Interviewer: The target is the NIF system FeS cluster assembly NifU N-terminal domain-containing protein from the Microgenomates group: MSDLYQEIILNHAGNPRNFGTLTHSTHTLKEANASCGDMVEMQLLIKNGKVQDVKWRGVGCAISTASCSMVSELIKGKPVAFAKKLTEELLLKEMGMNAILPTREKCLLLPLRALQHLP

The starting nanobody, numbered sequentially along its chain, is: QVQLVESGGGLVQPGGSLRLSCAASGFPSGEYSSYDLGWFRQAPGQGLEAVAAISSSGGYTYYADSVKGRFTISRDNSKNTLYLQMNSLRAEDTAVYYCAAEHYGYGGRYEFSNYWGQGTLVTVSS

Predicted structure:
């Protein structure tokens, strides 16, 4: 019942997708959760209104790492508008979670807040 | 192994009060205190709504806007028990209430544990 979504989170946290730096990026987005020390830097290659490539680096808990990993996969190849419209509900669904305690909601939302900096 | 069991639900008139309890068992000694805890509710045909949460340290609490000033969350780590005092109940508070416990590793990104209770029904009706 709960085993699948724990596996999804742990897989992404332990094997983060698109982790690293992007040497030919057009946009760099930064966000942090000052209260808990989570931080992310997302580097995007945006051309013709699409996210053609993405890399990210950061420090955080399992949820923030899994969120960044999953978001990076979801936005690759997609319009910028799609990336800016990602929701908490969609991320929870992709992680197989029904909900997250609000004490850690900032961890989940970290990459979404970073994406809101896109023009 | 780890189990969360809610109690204290029932039928109550608008304006009434209930106190929900969530008893945890199966935690190794001292481990319960490292968990963030919270209450969620689900009304018929609706998604889960976070009602209240309390951090592992007990120093941070969260309340949904719809319950602020009426509900109080508290924890007793010596009894491995989480509480929700619900005052001034309204019809829209009718829902199944679930407790949850979550632990997130920091620095070691591979630590995550999550447990849910089976729920207790609260019905607010005249």
């Amino acid at each position: 019942m709960s085993d699948l979504y724990q596996e999804i989170i742990l897989n992404h946290a332990g094997n983060p997708r698109n982790f690293g730096t992007l040497t030919h990026s057009t946009h760099t987005l930064k966000e942090a959760n000052a209260s808990c020390g989570d931080m992310v830097e997302m580097q995007l290659l945006i051309k013709n209104g699409k996210v053609q490539d993405v890399k990210w680096r950061g420090v955080g808990c399992a949820i923030s790492t899994a969120s960044c990993s999953m978001v990076s996969e979801l936005i690759k190849g997609k319009p910028v508008a799609f990336a800016k419209k990602l929701t908490e509900e969609l991320l929870l669904k992709e992680m197989g979670m029904n909900a997250i305690l609000p004490t850690r909601e900032k961890c989940l939302l970290l990459p979404l807040r970073a994406l809101q900096h896109l023009p | 192994q780890v189990q969360l069991v809610e109690s204290g639900g029932g039928l109550v008139q608008p304006g009434g009060s209930l106190r929900l309890s969530c008893a945890a068992s199966g935690f190794p000694s001292g481990e319960y205190s490292s968990y963030d805890l919270g209450w969620f509710r689900q009304a018929p045909g609706q998604g889960l709504e976070a009602v209240a949460a309390i951090s592992s340290s007990g120093g941070y609490t969260y309340y949904a806007d719809s319950v602020k000033g009426r509900f109080t969350i508290s924890r007793d780590n010596s009894k491995n028990t989480l509480y929700l005092q619900m005052n001034s109940l309204r019809a829209e508070d009718t829902a199944v209430y679930y407790c949850a416990a979550e632990h997130y590793g920091y620095g070691g990104r591979y630590e995550f544990s999550n447990y849910w209770g089976q729920g207790t029904l609260v019905t607010v009706s005249s």

Designer: All structures and binding outcomes here are computed predictions, and none is measured in an assay.

Interviewer: What does the binder swap Asp36His do to binding?

Designer: Predicted binding becomes weaker. Asp36, in CDR1, hydrogen-bonds to target Thr103 and forms a salt bridge with target Arg104. Histidine yields no reliable pose, perhaps because it offers the arginine no negative charge. The starting design remains the current lead.

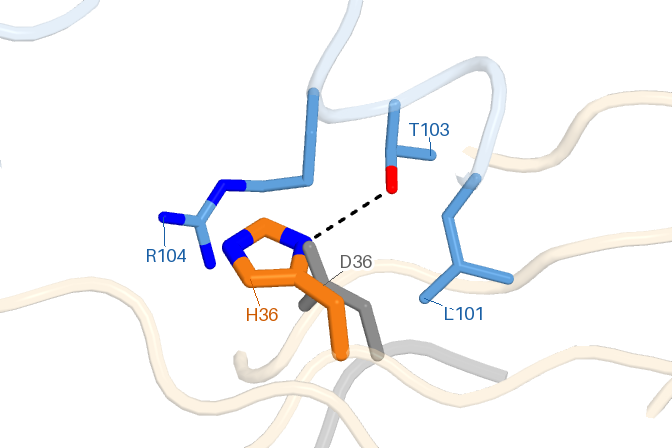
Asp36His, with the old side chain gray, the new one orange, and target Leu101, Thr103 and Arg104 blue. Throughout, dashed lines are the polar contacts of just the one model drawn; the text counts only contacts that most of the models share.

Interviewer: Does Arg109Tyr make a better or a worse binder?

Designer: Neither; the prediction stays comparable. Arg109, in CDR3, only grazes target Ala62, and tyrosine finds no lasting partner. Binder Tyr106 gains contact with target Cys36, without evident benefit, so the swap is left behind.

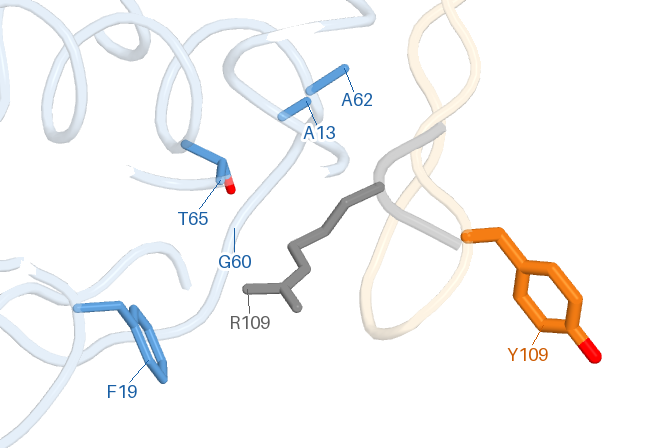
Arg109Tyr, with target residues including Ala13, Ala62 and Thr65.

Interviewer: After Gly38Tyr, how does the candidate compare with the current lead?

Designer: It is predicted to bind worse. Gly38, in CDR1, lies just within reach of target Leu101. With tyrosine, the binder cannot be confidently placed, which suggests there is too little room for a large ring where glycine has no side chain.

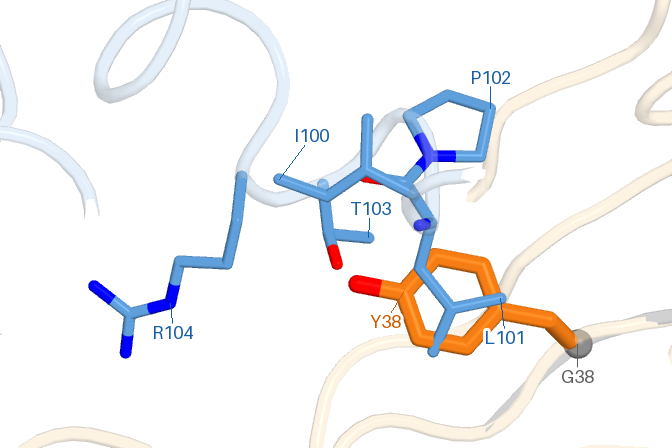
Gly38Tyr laid onto the earlier design's pose, with target Ile100 through Arg104.

Interviewer: Does Gly105Met weaken or strengthen binding?

Designer: Neither; modelled binding is steady. Gly105, in CDR3, brushes target Cys61 and Ala62, and methionine brushes only Ala62. Elsewhere, gains and losses may cancel: binder Tyr106 gains a hydrogen bond to target Asp38, for example, while binder Phe112 loses contact with target Gln6. Glycine stays.

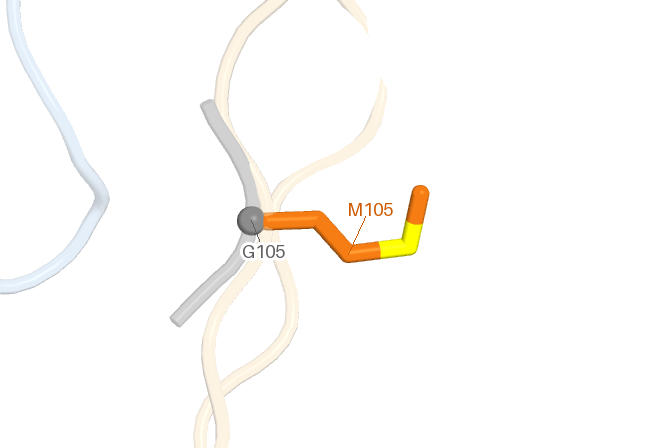
Gly105Met, with no target residue close enough to draw.

Interviewer: How do you rate Glu102Leu?

Designer: Harmful, most likely, going by the prediction. Glu102, in CDR3, rests against target Leu101 and hydrogen-bonds to its backbone. Leucine could supply hydrophobic contact but cannot make that bond, which may be why no dependable pose emerges.

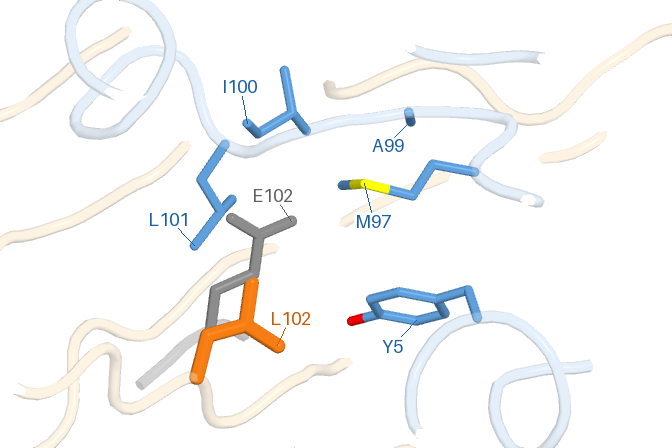
Glu102Leu, with target residues including Ala99, Ile100 and Leu101.

Interviewer: What consequence does Arg109Gln have?

Designer: Essentially none for predicted binding. The faint contact with target Ala62 disappears, and nothing steady replaces it. The positive charge seems dispensable here, but removing it gains nothing, so the current lead stands.

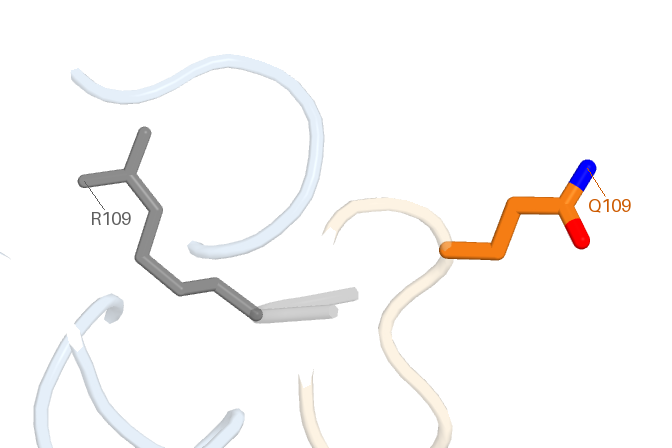
Arg109Gln, with the old binder laid onto the new pose and no target residue near enough to draw.

Interviewer: Is the binder better or worse with Asp36Tyr?

Designer: Worse, as modelled, and its pose is uncertain. Like histidine, tyrosine puts a bulky ring where a small carboxylate engages target Thr103 and Arg104. Its hydroxyl can hydrogen-bond but cannot replace a salt bridge.

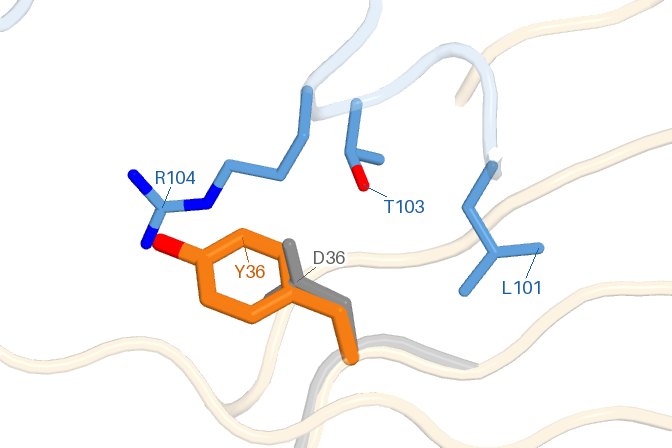
Asp36Tyr laid onto the earlier design's pose, with target Leu101, Thr103 and Arg104.

Interviewer: How does Arg109Gly compare with the current lead?

Designer: It is expected to bind comparably and is not kept. Glycine makes no stable contact, while neighbouring binder Tyr110 trades target Gly14 for Cys61 and Ala62. With tyrosine, glutamine and glycine all tolerated, side chain 109 apparently contributes little in this design.

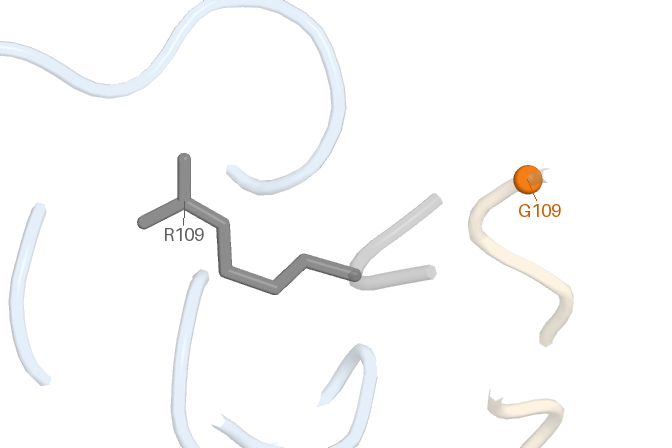
Arg109Gly, with the old binder laid onto the new pose and no target residue within drawing range.

Interviewer: Does Tyr62Ile strengthen or weaken binding?

Designer: It weakens predicted binding. Tyr62, in CDR2, lies against target Pro102, and aromatic faces pair well with proline rings. Branched isoleucine lacks that flat surface, a plausible reason the candidate has no convincing pose.

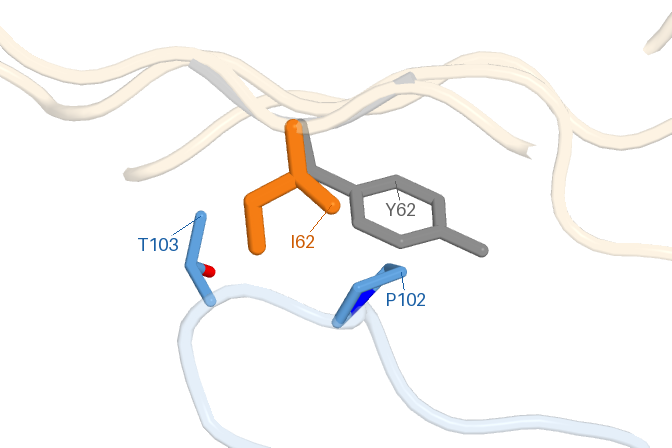
Tyr62Ile laid onto the earlier design's pose, with target Pro102 and Thr103.

Interviewer: What is your rating of Glu111Arg?

Designer: Probably harmful: computed binding is worse, with no trustworthy pose. Yet Glu111, in CDR3, only skims target Leu10 and Ala62. The charge reversal may matter, but the contacts do not explain this result.

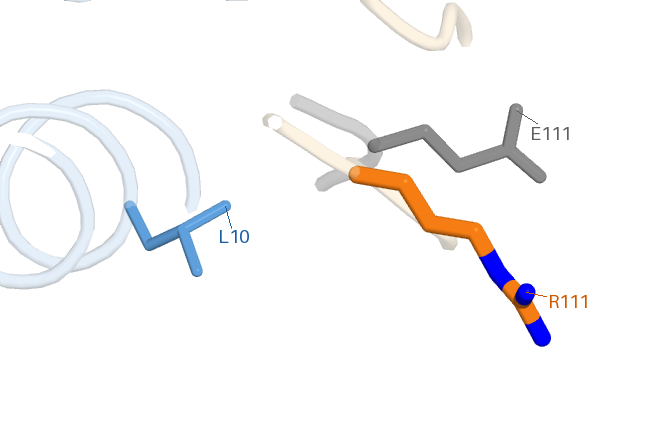
Glu111Arg, with target Leu10.

Interviewer: What happens to binding with Glu102Val?

Designer: It is predicted to weaken, and the binder's placement becomes uncertain. Valine, like leucine, has no side-chain group to bond with the backbone of target Leu101. Both results suggest that hydrophobic contact alone is insufficient here.

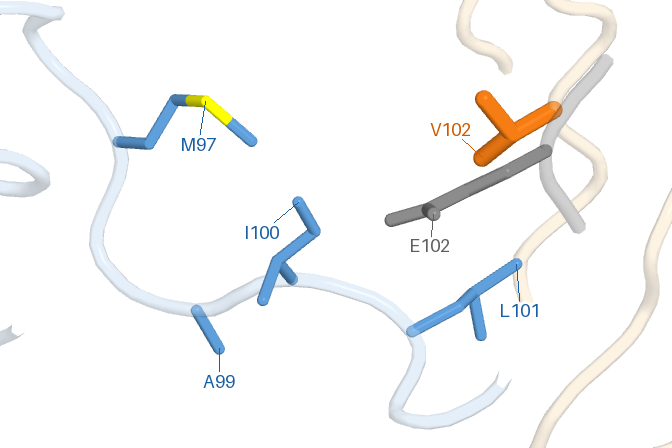
Glu102Val, with target Met97, Ala99, Ile100 and Leu101.

Interviewer: Does Asn114Met give a better or a worse binder?

Designer: A better one, by prediction, and it becomes the current lead. Asn114, in CDR3, touches and hydrogen-bonds to target Tyr5, while its backbone bonds to target Gln6. Met114 still touches Tyr5 and bonds to both residues through its backbone. Its flexible, nonpolar side chain may suit the aromatic ring better. Binder Arg109 also takes over contact with target Ala13 from binder Tyr110, adding a hydrogen bond, so the benefit may not be purely local.

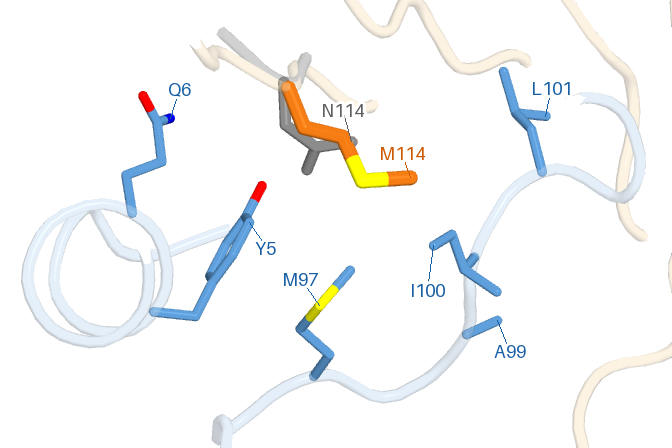
Asn114Met, with target residues including Tyr5, Gln6 and Met97.

Interviewer: With Tyr104Ser added, how does the candidate compare with the current lead?

Designer: It is predicted to bind better, so Ser104 is carried forward with Met114. In CDR3, Tyr104 sits against target Cys61, Ile63 and Arg104. Serine keeps those contacts and adds hydrogen bonds to the backbone of target Ala62 and Ile63. A small hydroxyl-bearing side chain suits the exposed backbone at the start of that helix, and may let the loop settle closer. Consistent with that, binder Gly105 gains a backbone-to-backbone bond with Ala62, although binder Arg109 loses its hold on target Ala13 and Thr65.

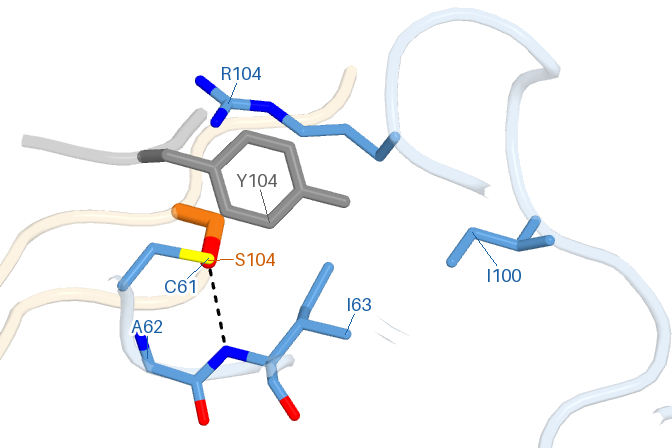
Tyr104Ser, with target Cys61, Ala62, Ile63, Ile100 and Arg104.

Interviewer: Does Phe112Glu weaken or strengthen binding?

Designer: It weakens predicted binding greatly. Phe112, in CDR3, nestles among target Tyr5, Gln6, Ile9 and Ile63. Glutamate leaves no credible pose, probably because it removes the ring and brings a charge into a largely hydrophobic patch.

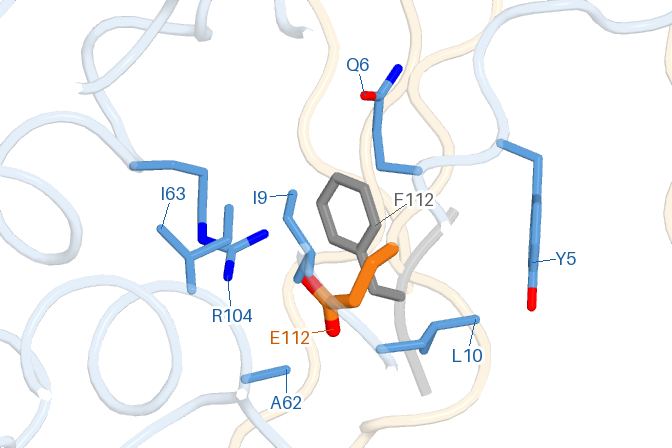
Phe112Glu, with target residues including Tyr5, Gln6, Ile9 and Ile63.

Interviewer: How would you rate Gly105Ile?

Designer: Most likely harmful, according to the prediction. Glycine's backbone bond to target Ala62 is lost, and isoleucine only grazes that residue and Cys61. Methionine's earlier neutral result comes from a design without this bond, so bulk may become costly once the loop sits close. Isoleucine's branching could also contribute.

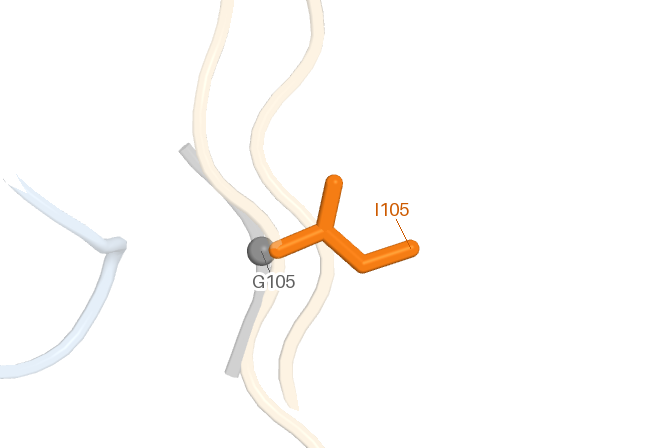
Gly105Ile, with no target residue close enough to show.

Interviewer: What effect does Gly108Thr have?

Designer: Modelled binding is about unchanged. Gly108, in CDR3, scarcely reaches target Ala13, and threonine has no consistent partner. Binder Tyr106 gains contact with target Val59, while binder Ser104 loses target Cys61 and binder Met114 loses its bond to target Gln6. The swap is not adopted.

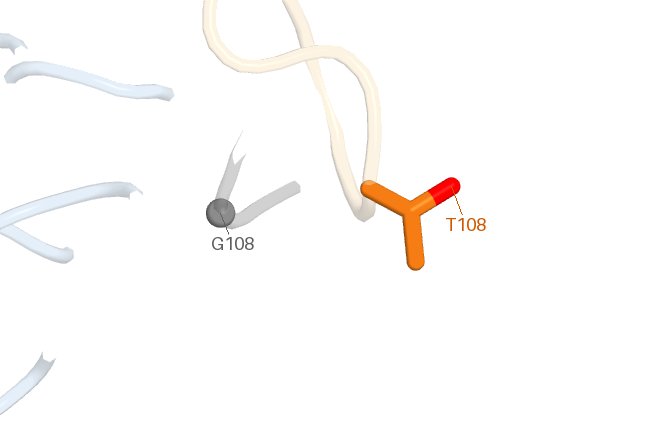
Gly108Thr, with the old binder laid onto the new pose and no target residue near enough to show.

Interviewer: Is the Asp36Asn candidate a better or a worse binder?

Designer: Far worse in the prediction, with no reliable pose. Asparagine is nearly aspartate's size and could still hydrogen-bond to target Thr103, but it cannot form the salt bridge to target Arg104. Together with histidine and tyrosine, it points to charge as the likely requirement.

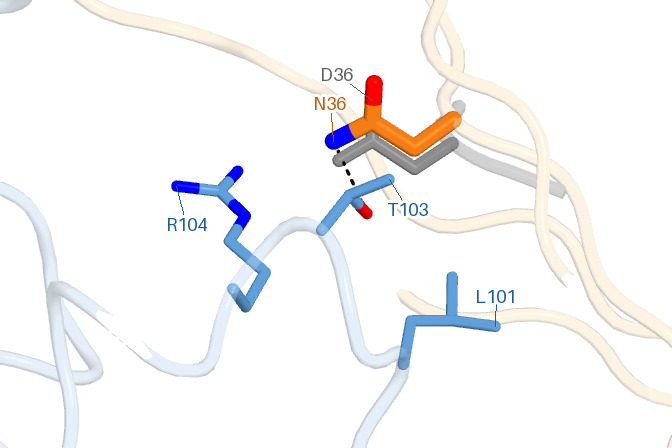
Asp36Asn, with target Leu101, Thr103 and Arg104.

Interviewer: Following Phe112Tyr, how does the candidate compare with the current lead?

Designer: It is expected to bind better and becomes the current lead. Tyrosine keeps a ring against target Gln6, Ile9 and Ile63, though contact with target Tyr5 drops away. No new hydrogen bond appears, so the contacts leave the gain unexplained.

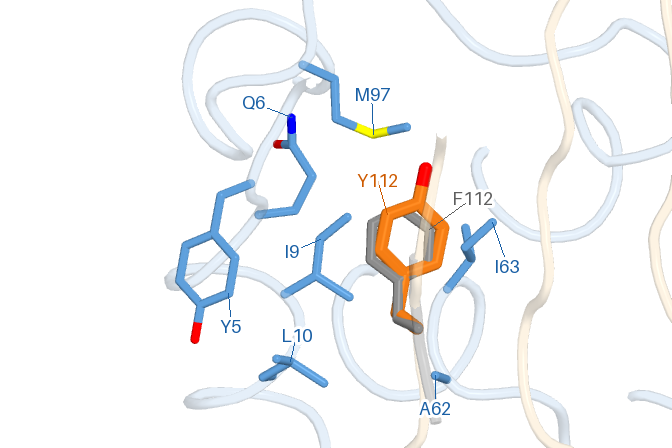
Phe112Tyr, with target residues including Tyr5, Gln6, Ile9 and Ile63.

Interviewer: Which design is best overall?

Designer: Asn114Met/Tyr104Ser/Phe112Tyr, which is predicted to bind far better than the start, with moderate confidence in its interface. Its sequence is: QVQLVESGGGLVQPGGSLRLSCAASGFPSGEYSSYDLGWFRQAPGQGLEAVAAISSSGGYTYYADSVKGRFTISRDNSKNTLYLQMNSLRAEDTAVYYCAAEHSGYGGRYEYSMYWGQGTLVTVSS

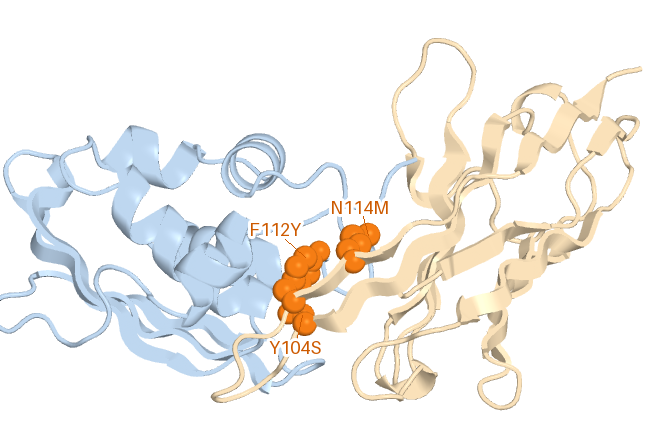
The whole final complex, with the target pale blue, the binder pale orange and the side chains changed by Asn114Met/Tyr104Ser/Phe112Tyr as orange spheres.

Interviewer: What does this target want from a binder?

Designer: Along the target loop from Leu101 to Arg104, the predictions favor a negative charge at binder position 36, a hydrogen-bonding glutamate at 102, and an aromatic ring at 62 against target Pro102. At the start of the target's Ala62 helix, they favor a small serine at binder 104 and glycine at 105, both bonding to backbone. Near the target's N-terminus, they favor methionine at binder 114 and an aromatic residue at 112, preferably tyrosine.

On the binder, they disfavor removing the acids at 36 and 102, replacing the rings at 62 and 112, reversing the charge at 111, and adding bulk at 38, or at 105 once its backbone bond is formed. The swaps tried at 108 and 109 make little predicted difference.